Interviewer: The target is Protein GrpE from Actinomycetes: MEDRWRRALADLDNLRKRHARELERERQTERSRTAAAFLPVLDNLELALNHAGADPGAIVEGVHAVRDQAVNVLELLGYPRHAETGVAFDPARHEVIGVVQDPDTSPGTVVDVLRPGYGDGEHQLRPAAVTVAKRE

The starting minibinder is: MSEEEEKKKAKKIIKNIKKLIEEIKDFLEELADAIDKSDDETDKEGLREIYSNLYVLKDIAEAEKKRLEEEIS

Here is the predicted structure of the unmutated complex.
Amino acid sequence: MEDRWRRALADLDNLRKRHARELERERQTERSRTAAAFLPVLDNLELALNHAGADPGAIVEGVHAVRDQAVNVLELLGYPRHAETGVAFDPARHEVIGVVQDPDTSPGTVVDVLRPGYGDGEHQLRPAAVTVAKRE
Amino acid sequence: MSEEEEKKKAKKIIKNIKKLIEEIKDFLEELADAIDKSDDETDKEGLREIYSNLYVLKDIAEAEKKRLEEEIS
């Protein structure tokens, strides 16, 4: 019969390793959930900025400053913002919601970003909702 | 990544979250004053909506700061 205490030590070690992996997964889930909670609030601030129009007043400046700092925090957490036009479509960052004709733009290039994305691939909170130049 | 590098990253994030929270608090005071002084109910409603969203963002940011502080304590 195998040494029971040697087997028990191996089982304990395997349990510790599994526990460590499970804890890290739970931390990632909490991190993603907390970071994702920023996004509805940021969207509402962006809508308020659009509603205010071109008014450069102190209120608009304050909303810009808070939005920019929140985006910076999300970037530091590992969720960079994707809102750039004129870049090649990237399925790790973008979701195509439309195709547009733009004769000055190479096919498959992002023309409009209707909603910013945050994060990449396996660490994506949401893709950017984009339109791309039509392929002829 | 070493434990010291992870703590350094977390401390940088905490510092930036603190900056975000302070910016929100300062702006909430400006918004409250602007709401109180406005005579236009449509403008007041817009300002109150911004105020409400900033308050929610502050609460979320404070929760994330506390979580990170517990991770490195």
């Amino acid at each position: 019969m195998e040494d029971r205490w040697r087997r028990a030590l191996a089982d304990l070690d395997n349990l510790r390793k599994r526990h460590a992996r499970e804890l890290e997964r739970e931390r990632q889930t909490e991190r993603s959930r907390t970071a994702a909670a920023f996004l509805p609030v940021l969207d509402n601030l962006e809508l308020a900025l659009n509603h205010a129009g071109a008014d450069p007043g102190a209120i608009v400046e304050g909303v810009h400053a808070v939005r920019d700092q929140a985006v910076n925090v999300l970037e530091l957490l590992g969720y960079p913002r994707h809102a750039e036009t004129g870049v090649a479509f990237d399925p790790a960052r973008h979701e195509v919601i439309g195709v547009v004709q733009d004769p000055d733009t190479s096919p498959g290039t992002v023309v409009d970003v209707l909603r910013p994305g945050y994060g990449d691939g396996e660490h994506q909170l949401r893709p950017a909702a984009v339109t791309v130049a039509k392929r002829e | 990544m070493s434990e010291e590098e992870e703590k350094k990253k977390a401390k940088k994030i905490i510092k930036n979250i603190k900056k975000l929270i302070e910016e929100i608090k300062d702006f909430l005071e400006e918004l409250a004053d602007a709401i109180d002084k406005s005579d236009d109910e449509t403008d007041k409603e817009g300002l109150r909506e911004i105020y409400s969203n900033l308050y929610v963002l502050k609460d979320i940011a404070e929760a994330e700061k506390k979580r990170l502080e517990e991770e490195i304590s």

Designer: Every structure and binding outcome here comes from computation rather than measurement.

Interviewer: I'm deciding whether to order the binder's p.Leu20Gln variant. Does it bind better or worse than the starting design, our reference?

Designer: Worse; predicted binding drops. Leu20, on the binder's first helix, nestles against the target's Phe38, Gln69 and Ala70. With glutamine, no reliable bound arrangement emerges. A polar amide is probably costly to bury in this largely nonpolar spot.

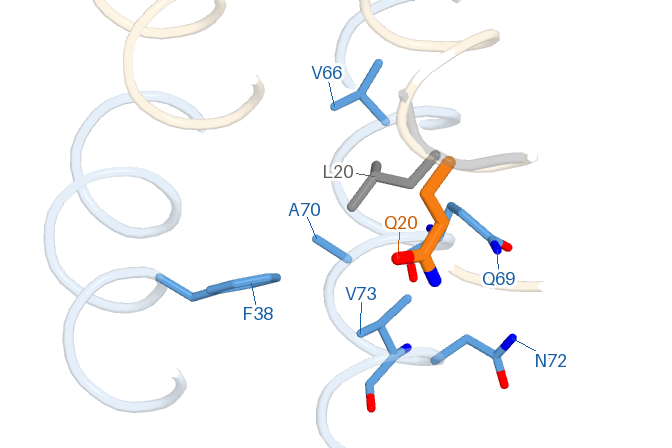
The p.Leu20Gln variant is overlaid on the earlier design's pose near target Phe38, Gln69 and Ala70, with the old side chain gray, the new one orange and target residues blue. Throughout, dashed lines are the polar contacts of just the one model drawn; the text follows the consensus of the predictions, so the two can differ.

Interviewer: If we swap in p.Lys12Arg, does the binder hold on any differently?

Designer: Not really; the predicted hold is as before. Lys12, on the first helix, leans on the target's Leu76, while arginine only grazes it. Both are long and positively charged, and that contact seems to matter little.

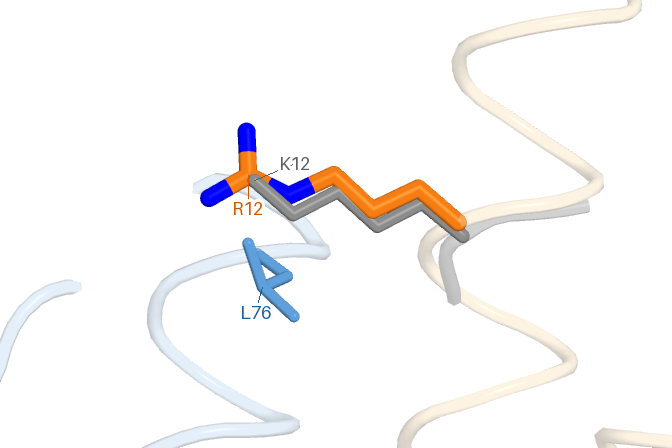
The p.Lys12Arg swap is shown beside target Leu76.

Interviewer: Does p.Glu23Asp improve complementarity at the interface?

Designer: No, predicted binding is essentially unchanged. Glu23, on the first helix, rests against the target's Gln69, and the shorter aspartate adds a hydrogen bond to it. However, the binder's Asn16 loses its hydrogen bonding to Gln69, and Lys12 leaves the target's Leu76. Gains and losses may cancel.

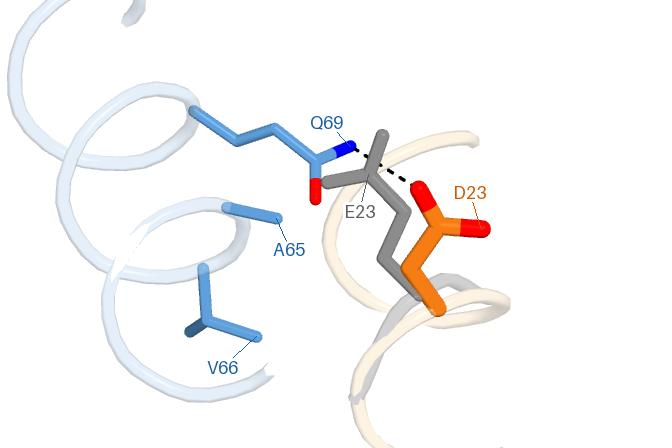
The p.Glu23Asp swap is shown with target Ala65, Val66 and Gln69.

Interviewer: How would you characterise the impact of p.Thr42Glu on the bound state?

Designer: The modelled bound state is about as stable as before. Neither threonine nor glutamate at this position on the second helix makes lasting contact with the target, so the added charge has no obvious partner there.

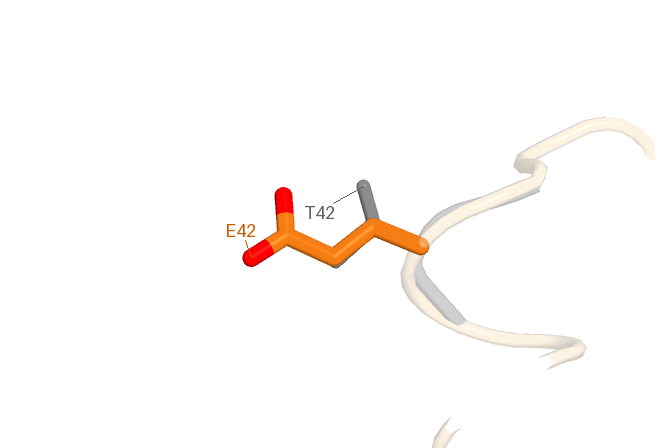
The p.Thr42Glu swap is shown with no target residue close enough to draw.

Interviewer: Would p.Ile24His bind better or worse than the reference?

Designer: Worse, by prediction. Ile24, on the first helix, makes a hydrophobic contact with the target's Val66, and the histidine variant has no dependable placement on the target. A flat, polar ring is probably a poor partner for valine.

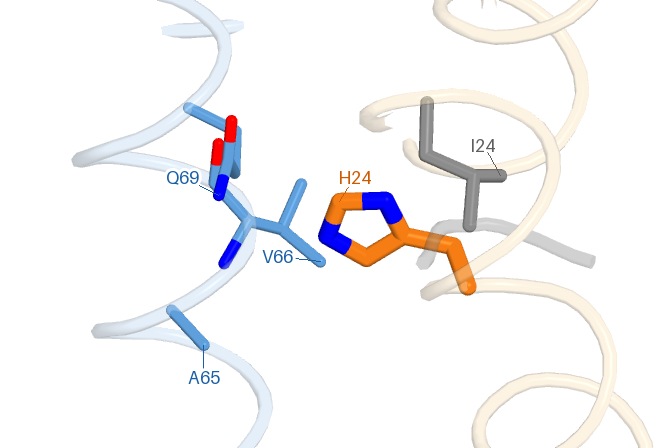
The p.Ile24His swap is shown with target Ala65, Val66 and Gln69.

Interviewer: Does p.Ile50Tyr change the binder's grip?

Designer: The expected grip is much the same. Ile50, on the second helix, touches the target's Ala48 and Val63, whereas tyrosine keeps only Ala48. The site apparently has room for a ring but does not reward it.

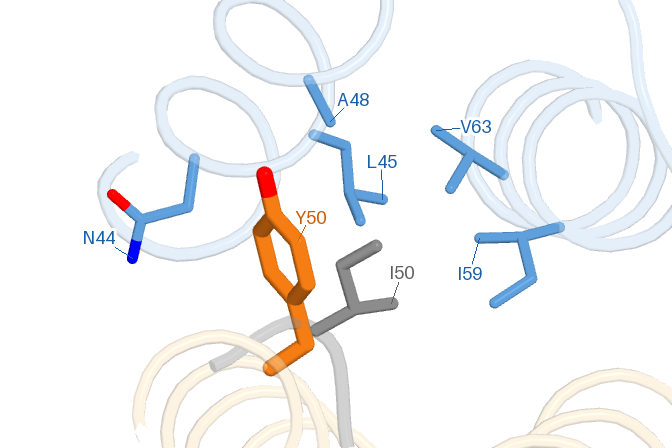
The p.Ile50Tyr swap is shown near target Ala48 and Val63.

Interviewer: Does p.Leu20Tyr make the surfaces fit better?

Designer: No, predicted binding worsens. Leucine's fit against the target's Phe38, Gln69 and Ala70 gives way to an uncertain complex. Tyrosine offers plenty of nonpolar surface, but its bulk and hydroxyl may be hard to accommodate here.

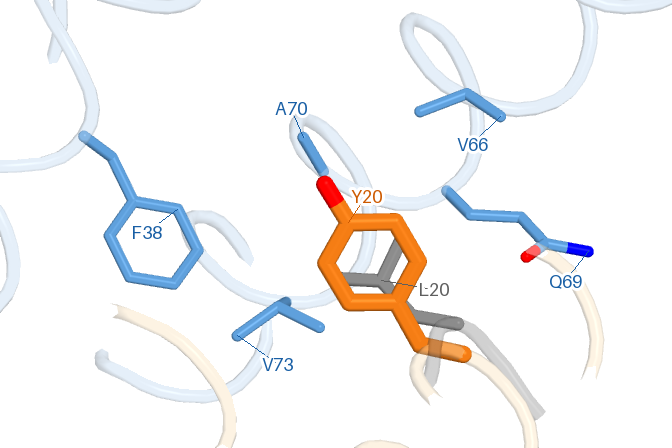
The p.Leu20Tyr swap is shown among target Phe38, Val66, Gln69, Ala70 and Val73.

Interviewer: What does p.Leu20Ser do to the bound state?

Designer: It is predicted to destabilise it, and no trustworthy pose emerges. Small, polar serine would leave leucine's space by the target's Phe38 and Ala70 unfilled. Taken with glutamine and tyrosine, this suggests the site needs both leucine's size and its hydrophobicity.

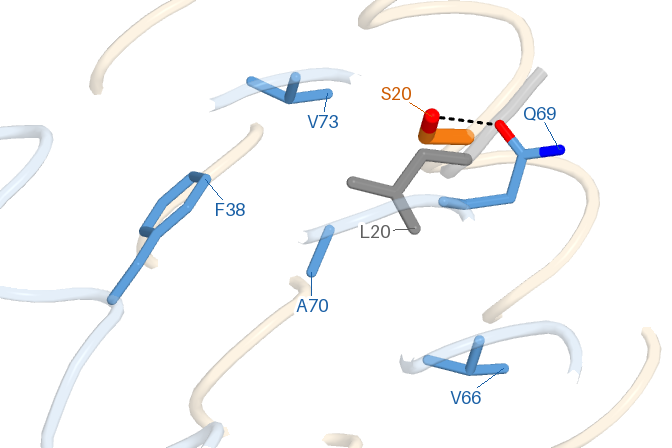
The p.Leu20Ser swap is shown among target Phe38, Val66, Gln69, Ala70 and Val73.

Interviewer: Suppose I order p.Phe27His. Should I expect better or worse binding?

Designer: Neither; it is predicted to be about the same. Phe27, on the first helix, covers the target's Ile59, Gly62 and Val63. Histidine retains only Gly62, and the binder's Glu23 slips off the target's Gln69. The contacts don't explain why those losses cost so little.

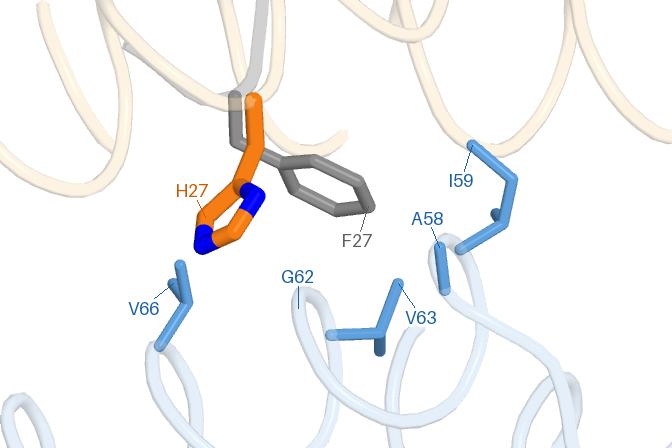
The p.Phe27His swap is shown near target Ile59, Gly62 and Val63.

Interviewer: With p.Glu71Gln, does the binder hold on differently?

Designer: Not in the prediction. Glu71, near the end of the second helix, forms a salt bridge with the target's Arg31, while neutral glutamine finds no stable partner. The bridge probably adds little, as is common for charge pairs exposed to water.

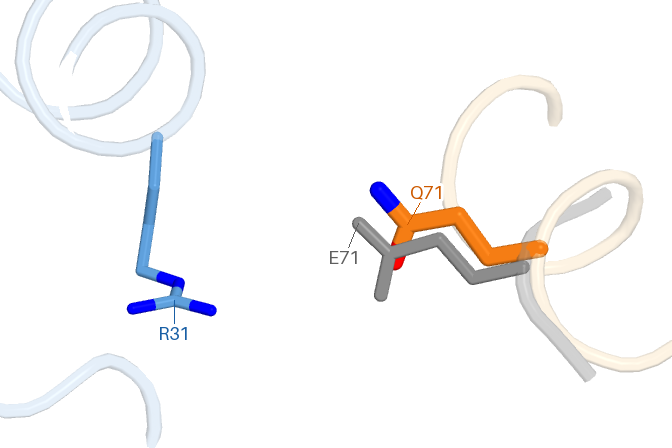
The p.Glu71Gln swap is shown beside target Arg31.

Interviewer: Does p.Arg67Leu improve complementarity?

Designer: No, computed binding stays level. Arg67, on the second helix, sits near the target's similarly charged Arg31. Leucine removes that pairing and lies against the target's Glu30 and Thr34. Elsewhere, the binder's Glu64 reaches the target's Leu77, while Lys12 loses Leu76. The repulsion may never have been a serious burden.

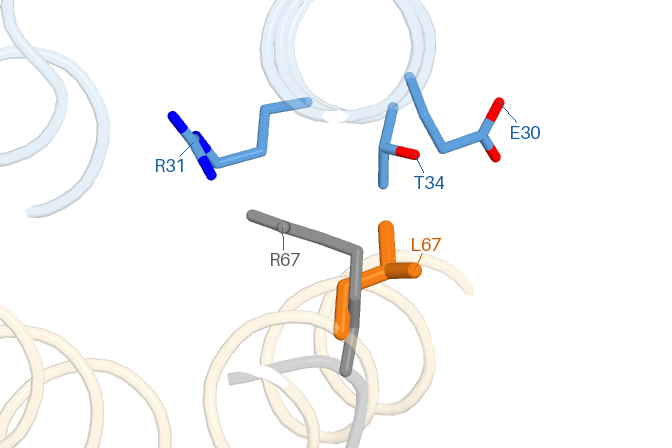
The p.Arg67Leu swap is shown with target Glu30, Arg31 and Thr34.

Interviewer: How does p.Glu23Thr affect the bound state?

Designer: The bound state is predicted to be stabilised, so this becomes the reference. Threonine keeps glutamate's contact with the target's Gln69 and adds a hydrogen bond to it, while the binder's Asn16 gives up its own bonding to Gln69. Aspartate made that same trade without benefit, so the bond alone is not the explanation. A compact, uncharged side chain may be easier to tuck into the interface.

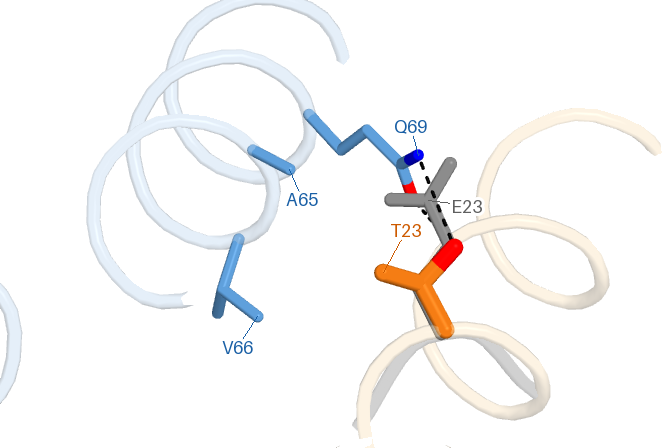
The p.Glu23Thr swap is shown with target Ala65, Val66 and Gln69.

Interviewer: Would adding p.Asn53Glu give a better or worse binder to order?

Designer: Worse; predicted binding falls, so Asn53 stays. On the second helix, it touches and hydrogen bonds to the target's Asn44. Glutamate does both too, and the binder's Arg67 even gains contact with the target's Glu30. The contacts don't account for the drop, though partly burying a charge could.

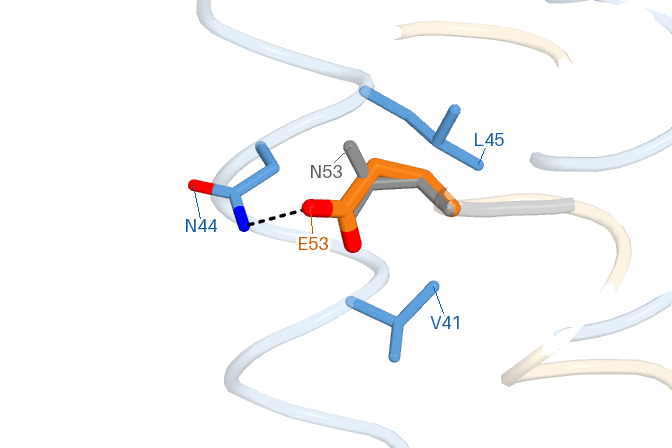
The p.Asn53Glu swap is shown with target Val41, Asn44 and Leu45.

Interviewer: If we swap in p.Ile60Leu, does the hold change?

Designer: Yes, it is predicted to hold on better, and the swap joins Thr23 in the reference. Both side chains sit against the target's Ala37 and Phe38 from the second helix, while the binder's Arg67 now meets the target's Glu30 in a salt bridge. Leucine's different branching may seat the helix better, and it generally favors helices more than isoleucine does.

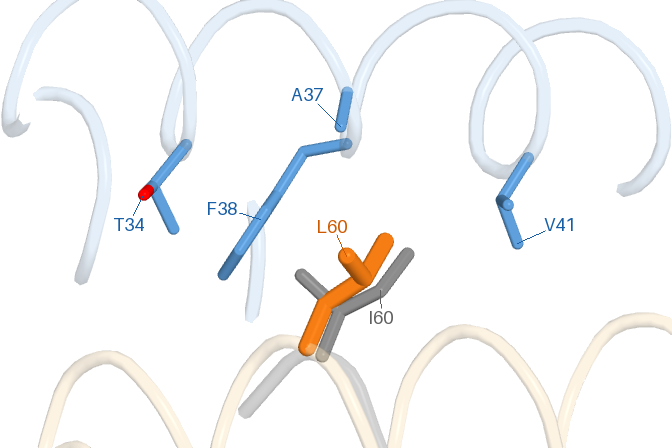
The p.Ile60Leu swap is shown with target Thr34, Ala37, Phe38 and Val41.

Interviewer: Does p.Phe27Leu improve the fit?

Designer: Yes, predicted binding improves, and the reference takes it on. Leucine keeps phenylalanine's contacts with the target's Ile59, Gly62 and Val63. The binder's Thr23 now reaches the target's Val66, and Glu64 trades simple contact with Thr34 for a hydrogen bond, although Arg67 no longer lies snugly against Glu30. Since histidine brought no gain, being smaller seems insufficient; a nonpolar side chain without a rigid ring may let the helices settle closer.

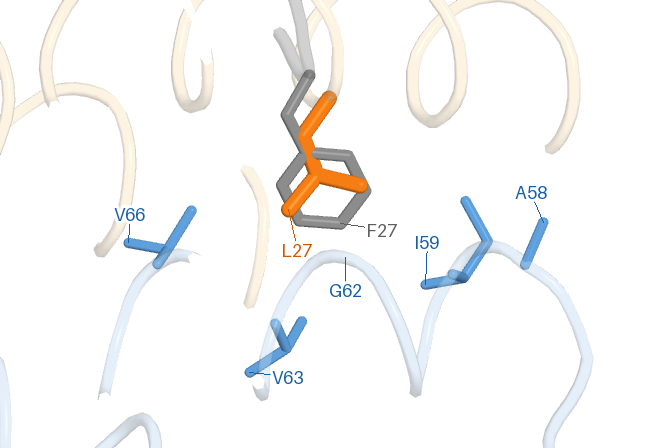
The p.Phe27Leu swap is shown near target Ile59, Gly62, Val63 and Val66.

Interviewer: What is the impact of p.Asn16Lys on the bound state?

Designer: Its predicted stability is about the same, so the reference keeps Asn16. This first-helix residue hydrogen bonds to the target's Asn72 and touches Leu76. Lysine keeps only Leu76, and the binder's Lys19 loses contact with the target's Gln69. These polar contacts appear dispensable.

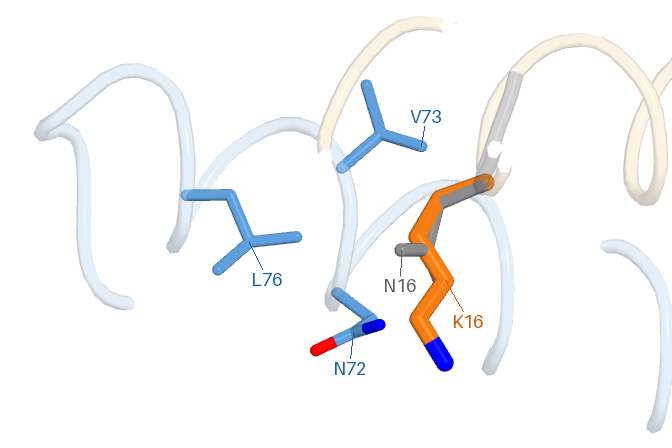
The p.Asn16Lys swap is shown with target Asn72, Val73 and Leu76.

Interviewer: Which design comes out best overall?

Designer: The one combining p.Glu23Thr, p.Ile60Leu and p.Phe27Leu. It is predicted to bind far better than the start, with a confidently modelled interface.

Its sequence is: MSEEEEKKKAKKIIKNIKKLIETIKDLLEELADAIDKSDDETDKEGLREIYSNLYVLKDLAEAEKKRLEEEIS

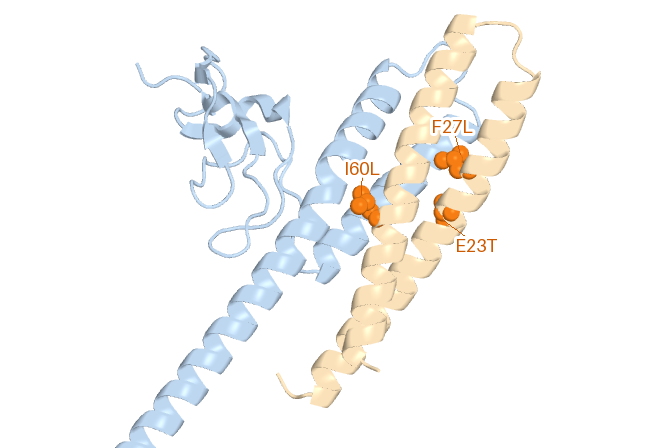
The final complex is shown with the target pale blue, the binder pale orange and the side chains that differ from the start as orange spheres.

Interviewer: So what does this target want from a binder?

Designer: The predictions favor medium-sized aliphatic side chains along its hydrophobic helical surface. On the binder's first helix, that means Leu20 against the target's Val66, Gln69 and Ala70, Ile24 against Val66, and Leu27 over Ile59, Gly62 and Val63. On the second, Leu60 suits the target's Ala37 and Phe38. The binder's Leu54 and Leu57 extend that surface, though no round tests them.

Beside the target's Gln69 and Asn44, the predictions favor neutral hydrogen-bonding residues, namely the binder's Thr23 and Asn53. They argue against polar or oversized replacements at binder position 20, histidine at 24 and glutamate at 53. The swaps tried at 12, 16, 42, 50, 67 and 71 make little predicted difference, so shape and hydrophobic fit in the core seem to deserve attention before charges around the rim.